# Designing a minibinder against LEUM_0496

The starting design is a 71-residue helical minibinder that lies across several loops of its target, the UPF0637 protein LEUM_0496 from Leuconostoc mesenteroides subsp. mesenteroides. The structures are models, and every binding outcome is predicted from a modeled interface, not measured.

Target sequence: MFRNSDFDIFEDKTLNGRMEKIRTIIDPKFEEFASIALPILNTNGQEWYAHVAKHLRRTTYAPDNTWVAFAPNKRGYKMLPHFELGIWEDNVYFYLAVEENMKPDQTNVITQKLREVSPLVRELPDSYRLSQDHMVNKTYSLLQYDDSIERYESVKHSEVLIGVEIKRGDKLWDGDGIVDTLVLAMKNLLPIYEKIK

Starting binder sequence: QLDRDNLTEEDIENFSPENVAEAIRIAERYMAGGGAGSLSEEEFDFLAAALHAAGDEITADELLEELQEMQ

Predicted starting complex, target first:
């Protein structure tokens, strides 16, 4: 499973070098976590699938992050609420994600559902974070949740992500507790997922 | 031989004219504000698969533009 030394892959600044390390070091660990997560997700009577990011369109610059998505759709995840386990140079994250691709909606249903779960988001531990773009390594306090929904509705290239980040250098990387931490985050986010799916 | 369950970027690049036209119709309906509710389950799954195959970092908007350029 993930170790603090896994962040060293970002020292390779080249596209081909970093992608080789992602495929050989990181992606197998995403698959290892998927073997734990999918049975838990599948107990709700729906089939869930893991989708590992491949970054196939990149021709020049190495990706700054990579991830696995979990969604109840065999073919894709980006048009559905989903879970995302990912890694940046300085943290691993686990989010419930609503990407911009969900915005085309005549009734504005996803935005309304996101507003309706605001009380559930406020009940999450204060250590939980918000992201507004899965391609940007910046997070916000849960106190910004209603503002993040307003931004999601009014800004074309915007997203709503809710979850945890575990910093490079955290004591969790030294032990076996990281899997339990990620599974707990997934379980804490599931009630919110069920309201917005 | 188009495997819609395992679409690749190469498959999209090699879409038949019929597949391109189908993908455009579906994406246009989705993007025009109809969203998921405007699509059958099979249409939604096809668009989801095409978007996933097109890349982890692009949007349905960008996919539609690329499909239109293939015509």
């Amino acid at each position: 499973m993930f170790r603090n030394s896994d962040f060293d892959i970002f020292e390779d600044k080249t596209l081909n070098g970093r992608m080789e390390k992602i495929r050989t070091i990181i992606d197998p660990k995403f698959e290892e976590f998927a073997s734990i997560a999918l049975p838990i997700l599948n107990t709700n009577g729906q089939e869930w699938y893991a989708h590992v990011a491949k970054h196939l369109r990149r021709t020049t610059y190495a990706p700054d992050n990579t991830w696995v998505a979990f969604a109840p759709n065999k073919r894709g995840y980006k048009m559905l609420p989903h879970f995302e386990l990912g890694i940046w140079e300085d943290n691993v994250y686990f989010y419930l994600a609503v990407e911009e691709n969900m915005k085309p909606d005549q009734t504005n249903v996803i935005t309304q559902k996101l507003r309706e779960v605001s009380p559930l988001v406020r009940e999450l531990p204060d250590s939980y974070r918000l992201s507004q773009d899965h391609m940007v390594n910046k997070t916000y306090s849960l106190l910004q949740y209603d503002d993040s929904i307003e931004r999601y509705e009014s800004v074309k290239h915007s997203e709503v992500l809710i979850g945890v980040e575990i910093k490079r250098g955290d004591k969790l990387w030294d032990g076996d507790g990281i899997v339990d931490t990620l599974v707990l985050a997934m379980k804490n986010l599931l009630p919110i997922y069920e309201k917005i799916k | 031989q188009l495997d819609r369950d395992n679409l690749t970027e190469e498959d999209i690049e090699n879409f038949s004219p019929e597949n391109v036209a189908e993908a455009i119709r579906i994406a246009e309906r989705y993007m025009a504000g109809g969203g998921a509710g405007s699509l059958s389950e099979e249409e939604f799954d096809f668009l989801a698969a095409a978007l996933h195959a097109a890349g982890d970092e692009i949007t349905a908007d960008e996919l539609l533009e690329e499909l239109q350029e293939m015509q």

Binder Tyr30 on helix 2 joins Phe44, Leu47 and Leu51 on helix 3 around target Met79. In the following loop, binder Asp56 rests against target Ala53 and Trp67. Acidic binder side chains form salt bridges with target Arg57, Arg58, Arg75 and Lys156. Each variant is made from, and compared with, the parent sequence, meaning the best design so far.

## Helix 3 and the binder's N-terminal region

Binding is evaluated for Arg4 to Tyr with His52 to Glu, which together help slightly in the prediction. In the binder's opening loop, Tyr4 lies against target Arg75, which arginine only grazed. On helix 3, Glu52 keeps the contact with target Tyr77 but loses target Gly76. Both edits may suit this basic surface by making the binder more negative. They are carried forward together.

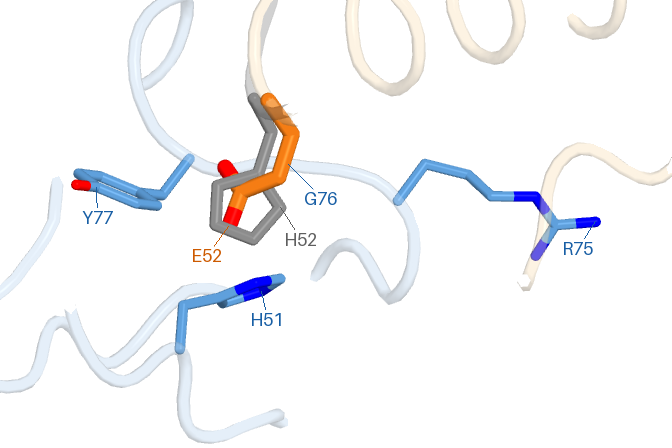
His52 to Glu beside target His51, Arg75, Gly76 and Tyr77, with the old side chain gray, the new one orange and target residues blue. The close-ups each come from a single predicted structure, whose polar contacts are dashed; a bond that most other predictions lack is treated as absent in the text.

The predicted interaction of the variant with Phe44 to Val and Ile58 to Tyr suffers greatly. In the parent sequence, Phe44 covers target Met79 and Leu80, and the Ile58 backbone hydrogen-bonds to target Lys78. The variant cannot be placed reliably, so lost hydrophobic surface and a crowded loop are only possible causes.

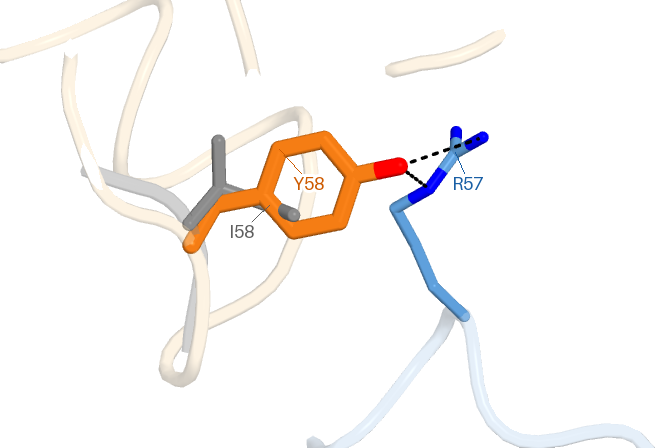
Ile58 to Tyr, shown with target Arg57.

The computed binding call for Glu9 to Gln is no real change. This helix 1 position gives up its salt bridge and packing with target Arg57, while the binder loop after helix 2 gains backbone hydrogen bonds to target Pro104 and Gln106. The salt bridge appears dispensable, and the parent sequence stays.

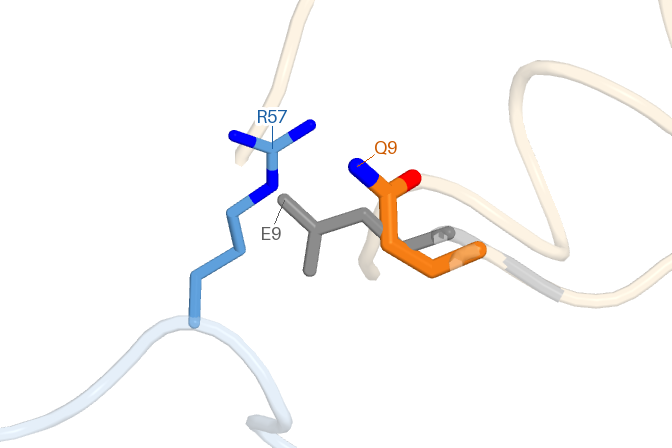
Glu9 to Gln near target Arg57.

Modeled binding for Glu52 to Asp with Asp56 to Pro is slightly weaker. The shorter Asp52 hardly reaches target Tyr77. Pro56 still sits against target Ala53 and Trp67 but cannot make aspartate's hydrogen bonds to the backbone of target Lys54 and His55. Either loss could be responsible.

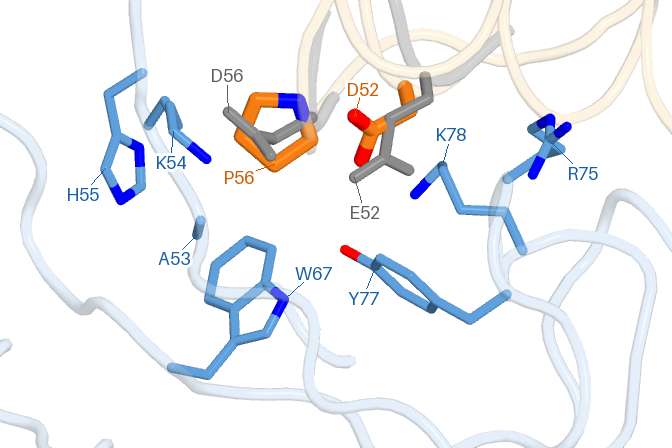
Asp56 to Pro and Glu52 to Asp among target Ala53, Lys54, His55, Trp67 and Tyr77.

With Phe44 to Leu, Leu51 to Tyr and Ala54 to Gln, the predicted interaction suffers badly. In the parent sequence these helix 3 positions meet target Met79 and Leu80, Lys78, and Arg57, respectively. Reshaping so much of one helix may spoil its fit, but no dependable structure emerges to show how.

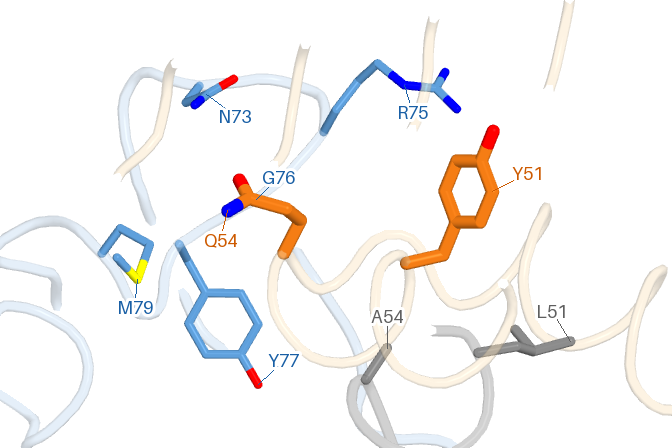
Ala54 to Gln and Leu51 to Tyr, with the old binder laid onto the new pose, near target Asn73, Arg75, Tyr77 and Met79.

## The loops flanking helix 3

For Thr59 to Tyr, the predicted binding call is essentially no change. Threonine, in the loop after helix 3, only brushes target Glu100 and Asn101, whereas the larger ring lies against target Glu100 and His157. Packing lost elsewhere, including binder Leu51 against target Lys78, may offset this.

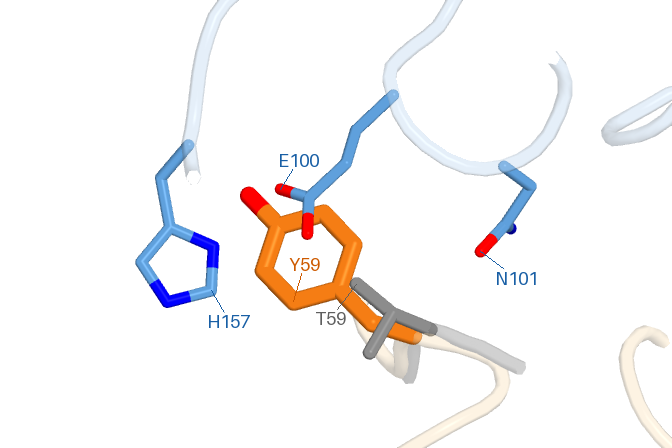
Thr59 to Tyr with target Glu100, Asn101 and His157.

Binding is modeled for Thr59 to Ser, which neither helps nor hurts appreciably. Serine settles against target Glu100 despite being smaller. Since a small and a large side chain fare alike, packing here seems to contribute little, and Thr59 stays.

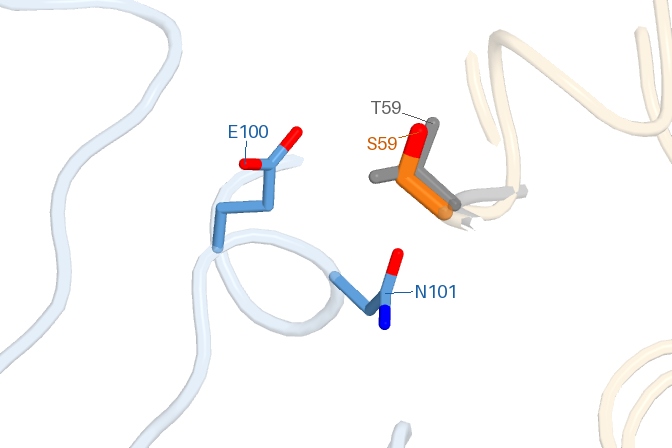
Thr59 to Ser beside target Glu100 and Asn101.

The variant combining Gly34 to Lys, Glu57 to Asp and Thr59 to Gln has a far poorer predicted interaction. In the parent sequence, Gly34 and Thr59 make only glancing contact, while Glu57 pairs with target Arg58 and leans on target Met135. Replacing glycine could strain the loop after helix 2, but the variant's position is too uncertain to single out an edit.

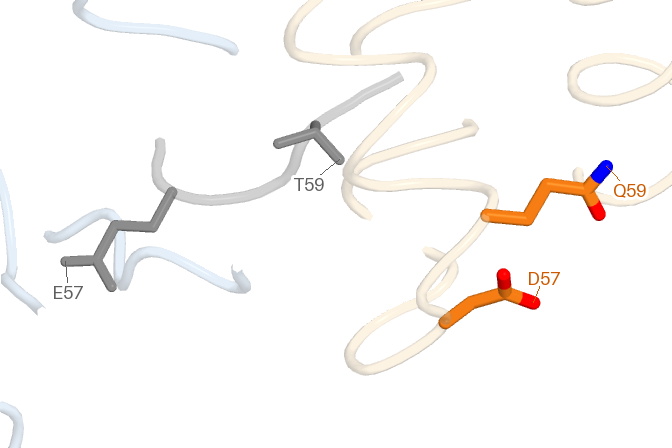
Glu57 to Asp and Thr59 to Gln, with the old binder laid onto the new pose and no target residue close enough to draw.

The computed binding call for Ile58 to His is a slight loss. Isoleucine's backbone hydrogen bond to target Lys78 gives way to histidine packing against target Arg57. A polar ring may support this loop less well than a branched aliphatic side chain.

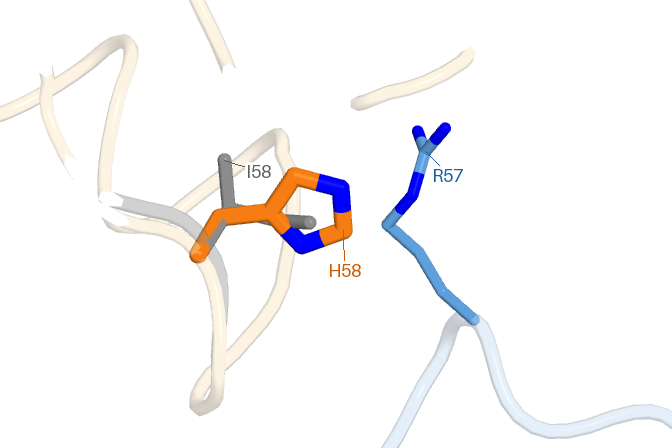
Ile58 to His next to target Arg57.

Met31 to Leu with Thr59 to Asn leaves predicted binding about where it was. On helix 2, leucine loses most of methionine's contact with target Pro104, while the Asn59 amide hydrogen-bonds to target Glu100 and Asn101. The effects may cancel or both be small. Neither edit is kept.

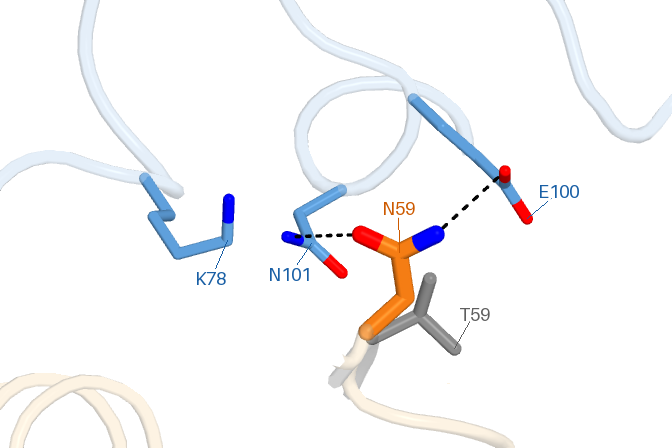
Thr59 to Asn with target Lys78, Glu100 and Asn101.

With Gly34 to Thr and Ala60 to Asp, the modeled interaction suffers severely. In the parent sequence, Gly34 skims target Asp105, and the backbone of Ala60, on helix 4, hydrogen-bonds to target Asn101. Threonine may restrict the loop, or aspartate may be repelled by target Glu100. Without a trustworthy pose, both remain guesses.

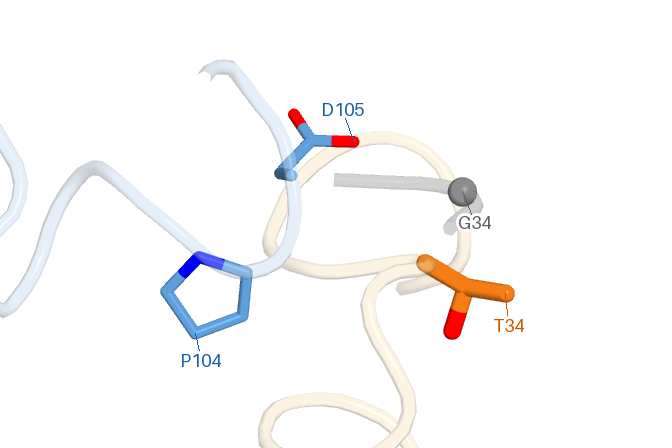
Gly34 to Thr near target Pro104 and Asp105.

## Helix 3 along target Arg75 to Met79

The predicted binding call for Ala49 to Gly is a slight gain. Removing the methyl group largely ends this position's contact with target Arg75, but binder Ala48 now meets target Gly76, and the binder Tyr4 backbone hydrogen-bonds to target Arg75. Although glycine usually destabilizes helices, here it may let helix 3 settle closer. Gly49 joins the parent sequence.

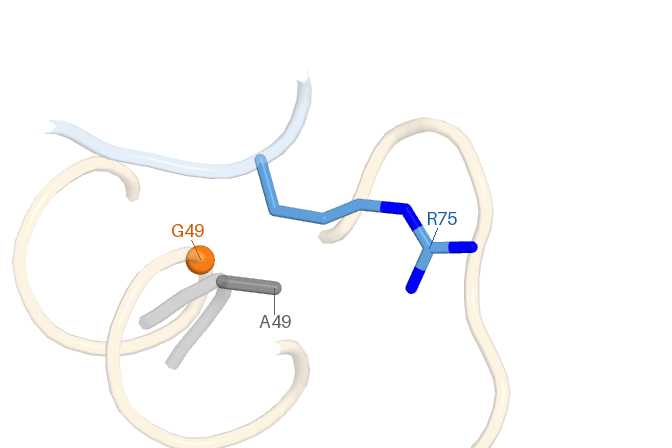
Ala49 to Gly beside target Arg75.

Binding is evaluated for Leu51 to Phe, which is predicted to hurt it. The ring keeps leucine's contact with target Met79 and adds target Asn101, but binder Ala54 and Ala60 lose their backbone hydrogen bonds to target Arg57 and Asn101, respectively. The extra bulk probably displaces its neighbors.

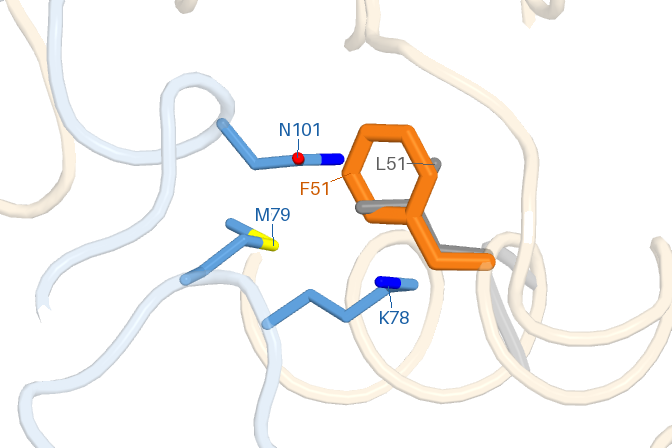
Leu51 to Phe with target Lys78, Met79 and Asn101.

When Met31 to Leu accompanies Leu51 to Phe, the predicted interaction suffers greatly. Phe51 again meets target Met79 and Asn101, but binder positions 30 and 31 both come off target Pro104, and Glu9 loses its salt bridge to target Arg57. Leu31 appears to add to the harm, although it was tolerated alongside Asn59.

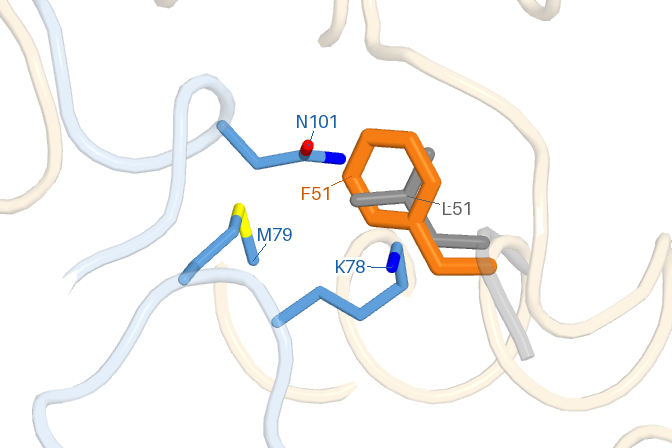
Leu51 to Phe in this variant, among target Lys78, Met79 and Asn101.

For Leu51 to Thr, Ala54 to Gln and Asp56 to Leu, the computed binding call is a loss. Thr51 scarcely reaches target Met79, and Gln54 lacks the backbone hydrogen bond to target Arg57. Leu56 lies against that arginine, abandoning the site by target Trp67 and the hydrogen bonds aspartate made there. Several anchors go at once, so no single edit can be blamed.

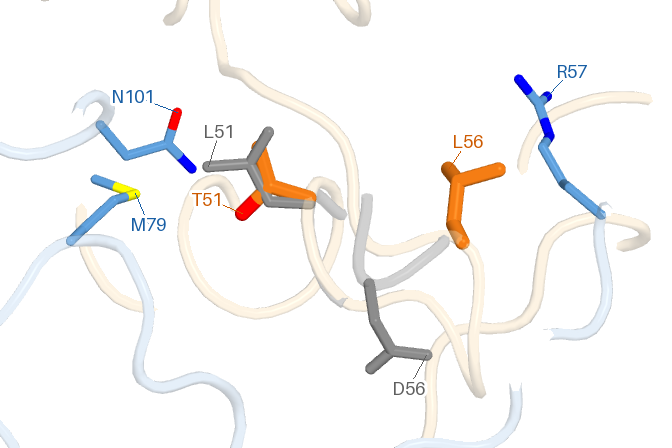
Asp56 to Leu and Leu51 to Thr, with the old binder laid onto the new pose, near target Arg57, Met79 and Asn101.

## The binder's acidic residues and their neighbors

Binding is modeled for Tyr4 to Arg, Glu9 to His and Glu57 to Asp, which together help it. The restored Arg4 keeps the backbone hydrogen bond to target Arg75, while His9 and Asp57 give up salt bridges to target Arg57 and Arg58. Elsewhere, binder Glu42 pairs with target Arg75, binder Leu51 regains target Lys78, and binder Glu52 meets target Gly76. The edited positions' own contacts do not explain the gain, though helix 3 may sit better. All three edits are carried forward.

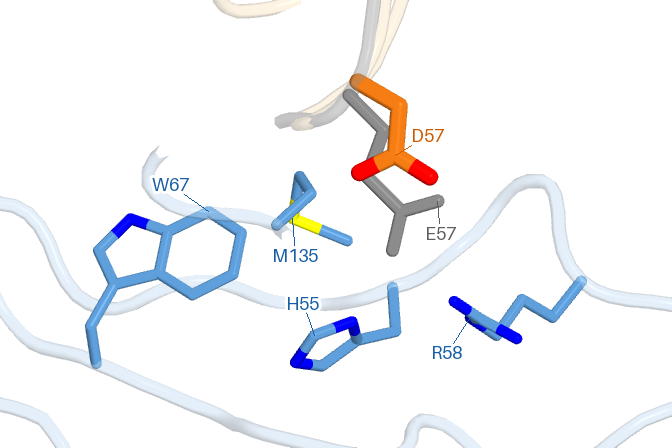
Glu57 to Asp with target His55, Arg58, Trp67 and Met135.

On this parent sequence, the predicted interaction of the variant with Glu52 to Asp and Asp56 to Pro suffers. Asp52 retains target Gly76 but loses target Tyr77, and Pro56 again trades hydrogen bonds to the target backbone for packing against target His55. The pair has now cost something in two backgrounds.

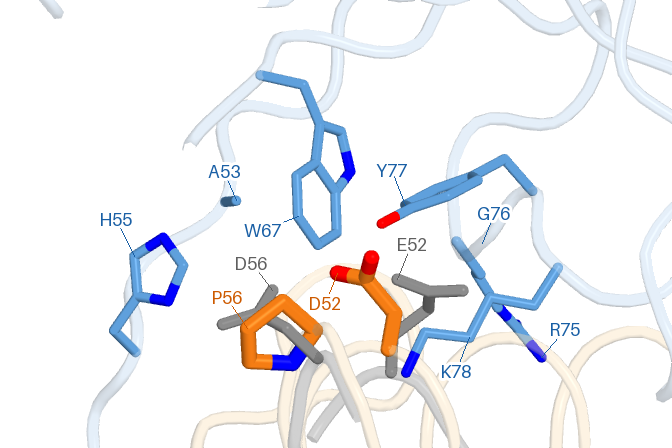
Asp56 to Pro and Glu52 to Asp near target Ala53, His55, Trp67, Gly76 and Tyr77.

The computed binding call for Leu51 to Phe, Thr59 to Asn and Asp61 to Glu is a large loss. Phe51 lacks leucine's contact with target Lys78, Asn59 makes little contact, and Glu61 on helix 4 preserves the salt bridge to target Lys156. Binder Glu52 and Ala54 also lose contacts. This fits the crowding inferred for Phe51 alone, though the other edits may contribute.

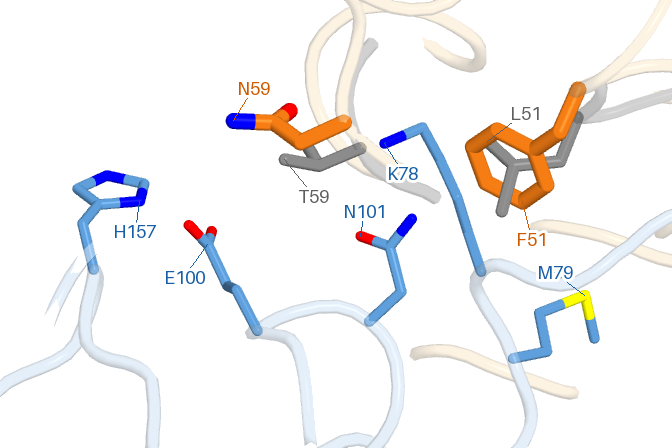
Leu51 to Phe and Thr59 to Asn with target Lys78, Met79, Glu100, Asn101 and His157.

Binding is evaluated for Asp56 to Pro with Thr59 to Asn, which is predicted neither to help nor to hurt much. Pro56 holds aspartate's place by target Ala53 and Trp67 without its side-chain hydrogen bonds, and Asn59 adds hydrogen bonds to target Glu100 and Asn101. This points toward Asp52 as the burden in the earlier proline variants, unless Asn59 compensates here. The parent sequence stays.

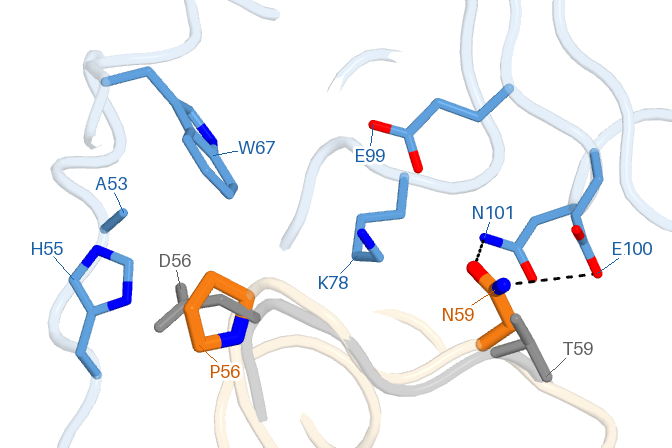
Asp56 to Pro and Thr59 to Asn among target Ala53, His55, Trp67, Glu100 and Asn101.

## The whole interface

The best design is the variant made with Tyr4 to Arg, Glu9 to His and Glu57 to Asp. It differs from the start by His9, Gly49, Glu52 and Asp57, and it is predicted to bind far better, with a confidently modeled interface.

Final binder sequence: QLDRDNLTHEDIENFSPENVAEAIRIAERYMAGGGAGSLSEEEFDFLAGALEAAGDDITADELLEELQEMQ

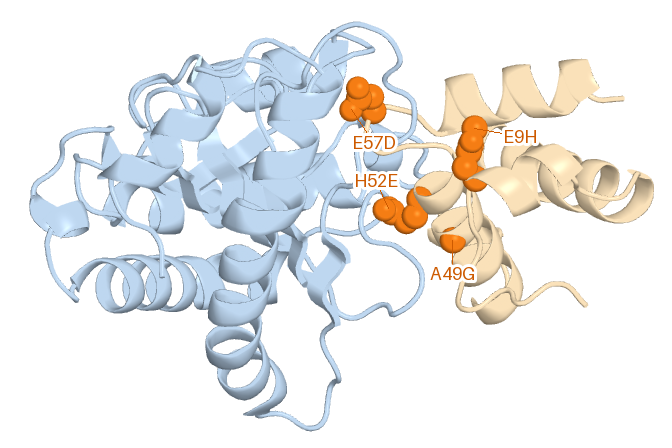
The final complex, with the target pale blue, the binder pale orange and side chains that differ from the start as orange spheres.

The predictions favor a hydrophobic cluster of binder Tyr30, Phe44, Leu47 and Leu51 around target Met79, with binder Met31 against target Pro104. Position 51 does best as leucine: phenylalanine is harmful alone, and variants containing tyrosine or threonine there also lose ground. Along target Arg75 to Tyr77, the favored binder has a minimal side chain at 49 and glutamate rather than aspartate at 52, with Asp5 and Glu42 pairing with the target arginine.

After helix 3, the predictions favor a compact residue at binder position 56 by target Trp67, either aspartate or possibly proline, and isoleucine at 58. They retain binder backbone hydrogen bonds to target Arg57, Lys78 and Asn101, along with salt bridges from binder Asp61 and Glu66 to target Lys156 and Arg57. The salt bridges from binder positions 9 and 57 appear expendable, and position 59 accepts varied side chains.

The models argue against rings at binder positions 51 and 58. Replacing binder Gly34, Phe44 or Ala60 also looks risky, although those edits appear only in combination with others.